# Designing a minibinder against a bacterial riboflavin kinase

The target is riboflavin kinase from a Betaproteobacteria bacterium, an enzyme that phosphorylates riboflavin. The site centres on a short helical stretch bearing a lysine and two phenylalanines, bordered by loops and strands.

Target sequence: MKLAGFIESGAGKGAFFTGLDWVVDQFQKAMGFAPFPGTLNVRISDNDLPNLDAFFSEQDFELVPDDPQFCSAYLKKVQVNGIPGAAVFPSEDVRIHGKGIIEIMSNCHIKNTLHLDDGDPVTITEFHESPP

Starting binder, 94 residues: GLAAYLAKNADEAMVRYLMKTAEKEARRIQGLPPDKVVVSEALVKKLLRRRARKGLIDKADRKRVLRRLLRYLRSGGDPDAADVDVDDVDVDDD

Backbone model:
Amino acid sequence: MKLAGFIESGAGKGAFFTGLDWVVDQFQKAMGFAPFPGTLNVRISDNDLPNLDAFFSEQDFELVPDDPQFCSAYLKKVQVNGIPGAAVFPSEDVRIHGKGIIEIMSNCHIKNTLHLDDGDPVTITEFHESPP
Amino acid sequence: GLAAYLAKNADEAMVRYLMKTAEKEARRIQGLPPDKVVVSEALVKKLLRRRARKGLIDKADRKRVLRRLLRYLRSGGDPDAADVDVDDVDVDDD
């Protein structure tokens, strides 16, 4: 399954939370690489908004805090224009308000790596392990 | 996003995490048990600057988080004492 979207500016908190000790450790164990600080924000196209629930029907892994001040997060393994990453499950607030902003964690700065800017189109694809 | 998903109050979570990090570093430096260690404002500023240099805190959050950390320290470590008047707290005046 694929979701089309456009790169958007984030709220500016992704670098902190992607750098938490337990996030780095668990993301590395699940993905096989450490997360790059920050998240890519993607506004899902209007045509694909109805597909969000199906796309996020099952998580691939969970980030589980050891500190009660934090909550767990569910993630789905994806590719963004072929770059591997994980998409954070949208909150109920995002689904209810219909904004369709998805945050992607990856091993690199996706905008710089792909030479993209805010407003540029990207495709989020479900990642499926393919044996050689 | 991720911040809202992981924490009901992202600023509170950032402040508390950085304080725990500062306490661990202070214990390592001072060699004291947890109830005897002292976390200075200078140490907190140093750790925040280190995270900023490594890209581990967004530019938009730096001043706000620092003000919150200094209020926390000046209140004796009470995270709920943030309603004390601290309008005279100057960020990045060093």

The binder's first two helices lie against the target's Phe16 and Phe17, with further contacts from the loop around binder Ile57. All structures and binding changes here are computed predictions, with nothing measured in the lab. Each mutant is compared with the baseline, the best design up to that point.

## 1. Y5F

Under Y5F, predicted affinity for the target holds steady. Tyr5, in the binder's first helix, touches target Ala73, Val88 and Ser91, whereas phenylalanine keeps only Ala73. The hydroxyl and the extra contacts appear dispensable, and the baseline stands.

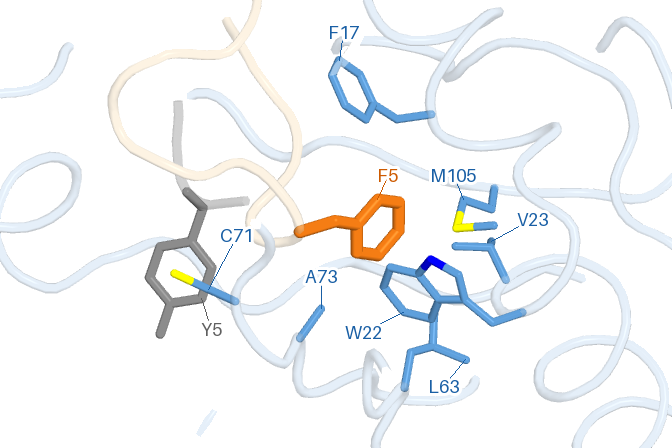
Y5F near target Phe17, Trp22 and Ala73, with the old binder laid onto the new pose; close-ups show old side chains gray, new ones orange and target residues blue. Throughout, dashed lines are the polar contacts of just the one model drawn; the text follows the consensus of the predictions, so the two can differ.

## 2. L2Y

With L2Y, modelled binding persists unchanged relative to the baseline. Binder Leu2 nestles among target Phe17, Thr18 and Val88. Tyrosine trades the latter two for contact with target Glu103, while keeping the backbone hydrogen bond to that residue. The larger ring is tolerated but not adopted.

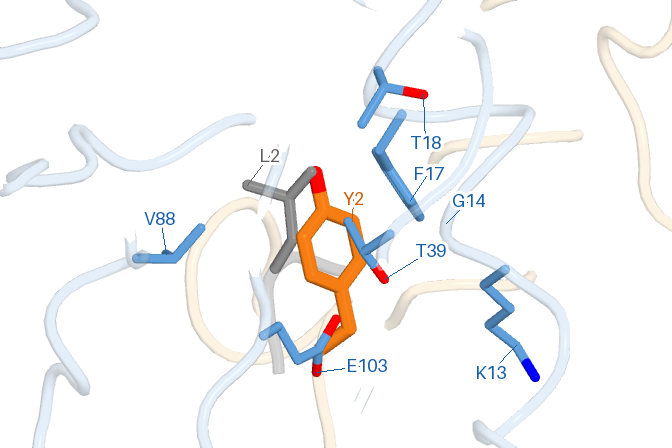
L2Y with target Phe17, Thr18, Val88 and Glu103.

## 3. Y5N

In the Y5N mutant, predicted recognition of the target is better. Asparagine gives up target Val88 and Ser91, keeps Ala73, and hydrogen-bonds to the backbone of target Phe89. Phenylalanine shed the same contacts without benefit, so the short amide's new bond is the likely gain. Y5N enters the baseline.

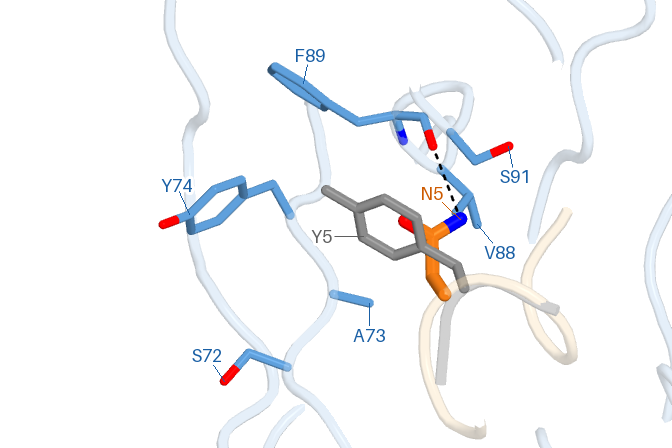
Y5N with target Ala73, Val88, Phe89 and Ser91.

## 4. R16H

R16H seems to help binding in the prediction. Arg16, in the binder's second helix, contacts only target Gln69. Histidine retains that and also meets target Asp67, forming a hydrogen bond. A compact ring may present a donor to this acidic loop better than a long, flexible chain. R16H is carried forward.

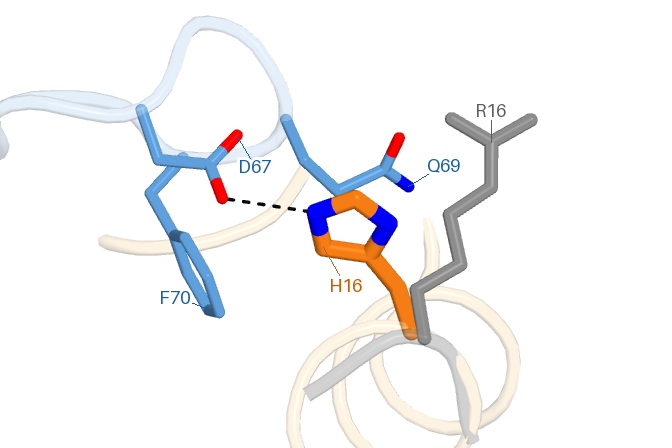
R16H with target Asp67, Gln69 and Phe70.

## 5. L2Q

Under L2Q, predicted affinity goes down sharply. In the current baseline, binder Leu2 contacts target Phe17, Thr18, Val88 and Met105. Glutamine leaves them all for target Ala11, the pose shifts, and binder Ala3 loses target Lys13 and Phe17. New backbone bonds to target Glu103 do not compensate. A polar amide probably suits this largely hydrophobic pocket poorly, and Leu2 stays.

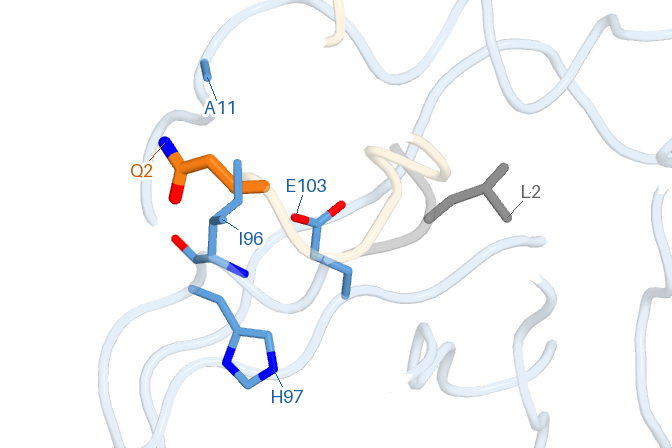
L2Q near target Ala11, His97 and Glu103, with the old binder laid onto the new pose.

## 6. Y17I

With Y17I, modelled binding deteriorates greatly. Isoleucine, in the second helix, still touches target Phe16, Leu20 and Phe70, but loses tyrosine's contact with target Asp21 and the hydrogen bond to its backbone. That bond also vanished harmlessly in L2Y, so the aromatic ring's shape and reach may matter as well. The binder keeps Tyr17.

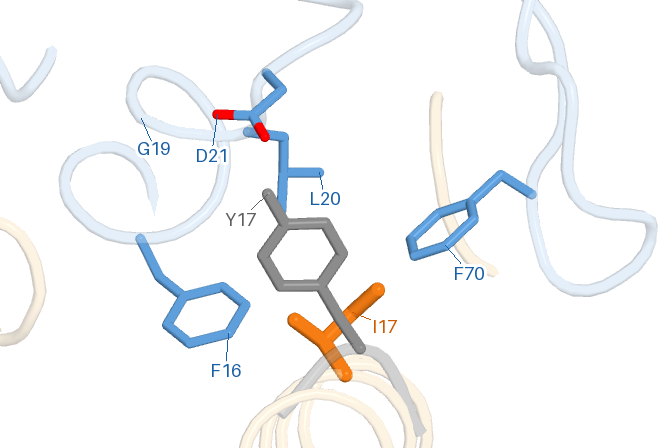
Y17I with target Phe16, Leu20, Asp21 and Phe70.

## 7. H16Y

In the H16Y mutant, predicted recognition is intact. Like histidine, tyrosine hydrogen-bonds to target Asp67 and touches Gln69. It adds target Phe70, while binder Lys20 loses its salt bridge to Asp67. Either ring with a donor seems to serve, and His16 remains.

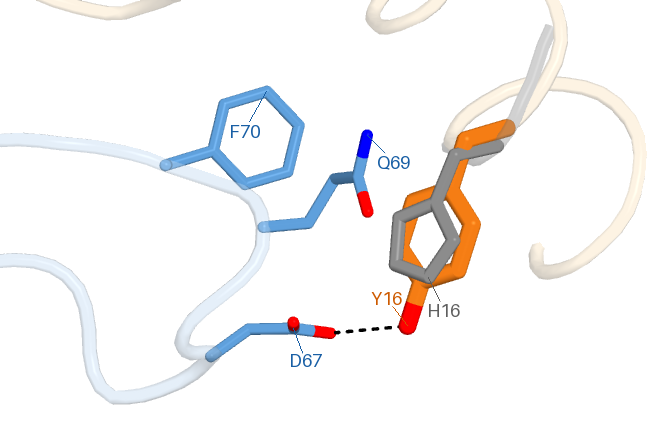
H16Y with target Asp67, Gln69 and Phe70.

## 8. A10G

A10G looks binding-neutral in the model. Ala10, at the start of the binder's second helix, rests against target Lys13 and Phe17, while glycine only grazes Phe17. The methyl group apparently contributes little, and the change is set aside.

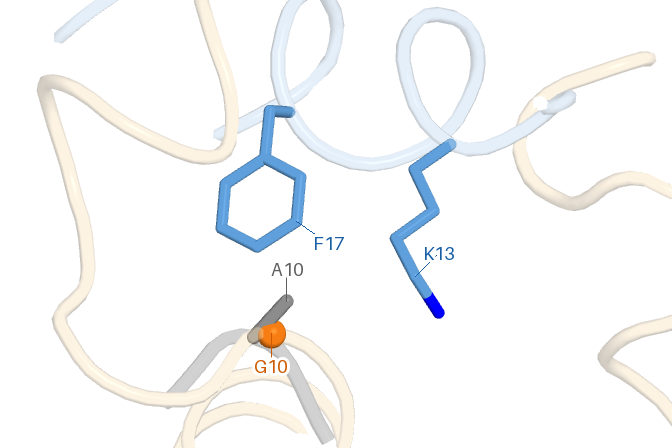
A10G with target Lys13 and Phe17.

## 9. R51K

Under R51K, expected affinity holds steady. Arg51, in the binder's third helix, touches target Phe16 and hydrogen-bonds to its backbone. Lysine loses both interactions and just brushes target Gly19, which suggests they are peripheral. The baseline is unaltered.

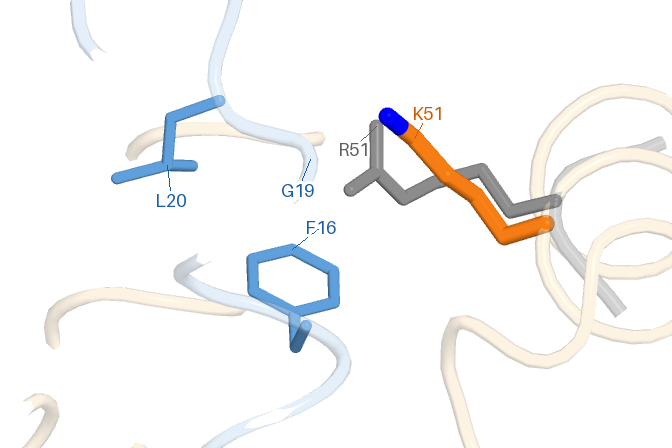
R51K with target Phe16, Gly19 and Leu20.

## 10. L2F+M14P

With L2F+M14P, predicted binding falls far below the baseline. Phenylalanine keeps the contacts of binder Leu2 and adds target Thr39. Proline drops binder Met14's contacts with target Lys13 and Phe17, retaining only Phe16. Lacking an amide hydrogen, proline may also distort the second helix. It is the likelier cause, but neither change is tested alone, and both are dropped.

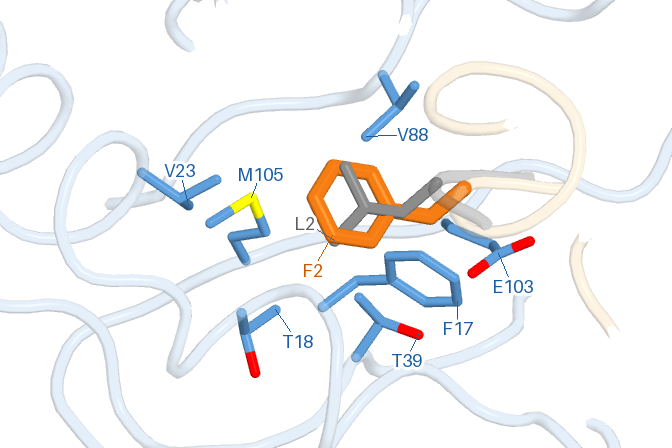
L2F with target Phe17, Thr18, Thr39, Val88 and Met105.

## 11. A10P+T21L

In the A10P+T21L mutant, predicted recognition is better. Binder Pro10 touches target Lys13 and Phe17 as alanine did, and binder position 21 makes no lasting target contact with either residue. Binder Asp11 loses a salt bridge to Lys13, and binder Arg51 lets go of target Phe16, so contacts do not explain the gain.

Proline often suits a helix's first turn, and leucine favors helices more than threonine does. Either could steady the fold, but their effects cannot be separated here. Both join the baseline.

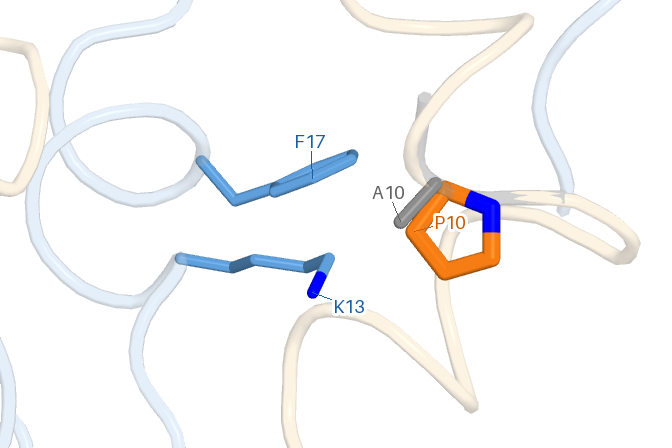
A10P with target Lys13 and Phe17.

## 12. V84A

V84A appears neutral for predicted binding. This position lies in a loop near the binder's C-terminus, where neither side chain consistently meets the target. Val84 stays.

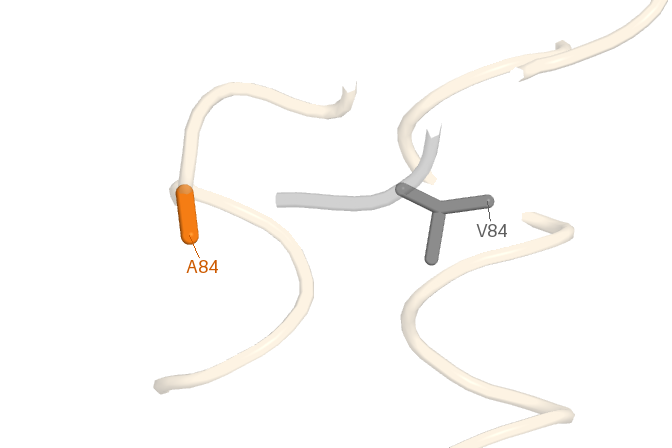
V84A, with the old binder laid onto the new pose and no target residue near enough to draw.

## 13. L2Q+A3T

Under L2Q+A3T, predicted affinity goes down. Binder Gln2 again leaves the leucine's pocket, this time for target Pro90 and His97. Binder Thr3 keeps alanine's contacts and adds hydrogen bonds to target Glu103 and the backbone of Lys13 and Gly14. However, binder Asn5 loses its bond to target Phe89, and binder Leu6 loses target Trp22. The new polar contacts seem unable to replace the hydrophobic anchor, and neither change is kept.

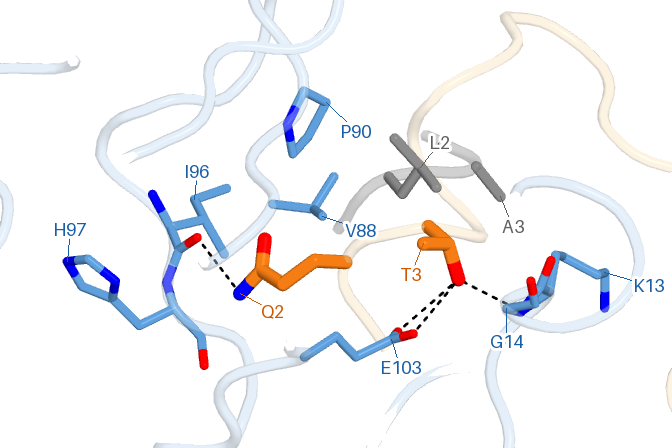
L2Q+A3T near target Lys13, Gly14, Pro90, His97 and Glu103, with the old binder laid onto the new pose.

## 14. D11N

With D11N, computed binding persists unchanged. Asp11, early in the binder's second helix, only skims target Lys13 in this baseline. Asparagine removes the charge but forms a hydrogen bond to that lysine. Either polar group seems acceptable, and Asp11 is retained.

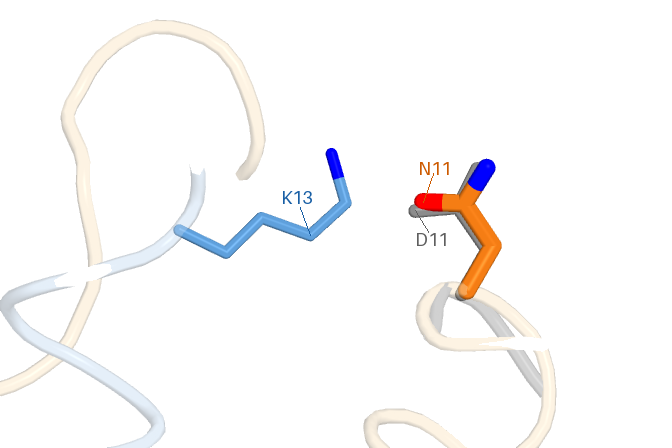
D11N with target Lys13.

## 15. L18T

In the L18T mutant, predicted recognition is better. Leu18, in the binder's second helix, leans on target Phe16, which threonine scarcely reaches. Meanwhile, binder Leu56 gains a backbone-to-backbone hydrogen bond with Phe16, and binder Asp11 regains its salt bridge to target Lys13. The smaller side chain may let neighbouring segments settle closer. L18T is carried forward.

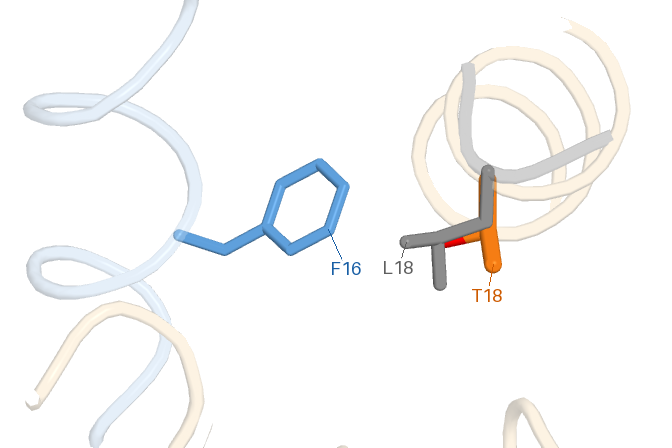
L18T with target Phe16.

## 16. N5F+L56K

N5F+L56K seems to hurt binding in the model. Binder Phe5 spreads over target Val88 through Ser91, but loses Ala73 and the hydrogen bond to the Phe89 backbone. In the binder's loop, Lys56 keeps the backbone bond to target Phe16 while exchanging target Pro37 for Gly19. The decline fits the earlier preference for Asn5, though the lysine may contribute. Neither change is adopted.

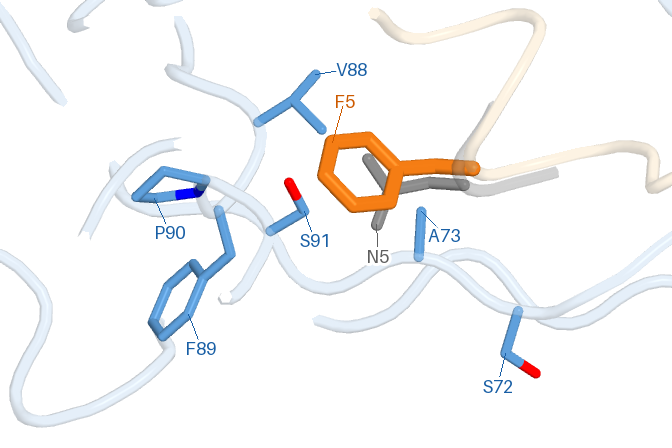
N5F with target Ala73, Val88, Phe89, Pro90 and Ser91.

## 17. L6A

Under L6A, predicted affinity drops steeply. Leu6, in the binder's first helix, fits among target Phe17, Trp22 and Ala73. Alanine keeps Phe17 and the backbone bond to target Cys71 but cannot reach the other two, probably leaving a hydrophobic hollow unfilled. Leu6 stays.

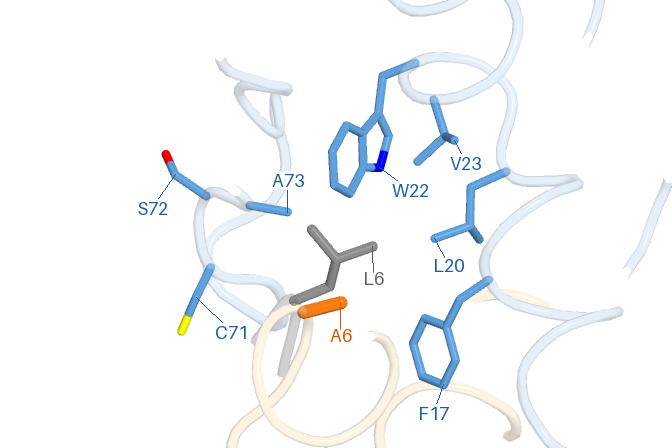
L6A with target Phe17, Trp22, Cys71 and Ala73.

## The best design

The best design carries Y5N+A10P+R16H+L18T+T21L. It is predicted to bind far better than the starting binder, and its interface is modelled with confidence.

Final sequence: GLAANLAKNPDEAMVHYTMKLAEKEARRIQGLPPDKVVVSEALVKKLLRRRARKGLIDKADRKRVLRRLLRYLRSGGDPDAADVDVDDVDVDDD

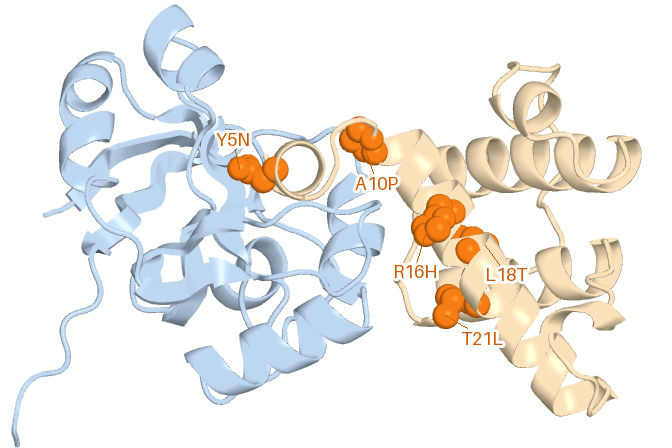
The final complex, with the target pale blue, the binder pale orange and the side chains that differ from the start as orange spheres.

## What this target wants from a binder

The predictions favor hydrophobic cover around target Phe16 and Phe17. Binder Leu2 fills the pocket by target Val88 and Met105, where tyrosine is also tolerated. Binder Leu6 reaches target Trp22, and binder Tyr17 lies against target Phe16, Leu20 and Phe70. Binder Met14 spans both central phenylalanines, though its own contribution is not isolated.

At the rim, the models favor well-placed hydrogen-bonding groups: asparagine at binder position 5 for the target's Phe89 backbone, and histidine or tyrosine at 16 for target Asp67. They also prefer threonine to leucine at binder position 18, and favor Pro10 and Leu21 as a pair. Binder positions 11, 51 and 84 tolerate the conservative changes tried.

The predictions argue against glutamine at binder position 2, shrinking Leu6, replacing Tyr17 with isoleucine and, less certainly, putting proline within the second helix at 14. Added hydrogen bonds elsewhere are not expected to make up for a lost hydrophobic anchor.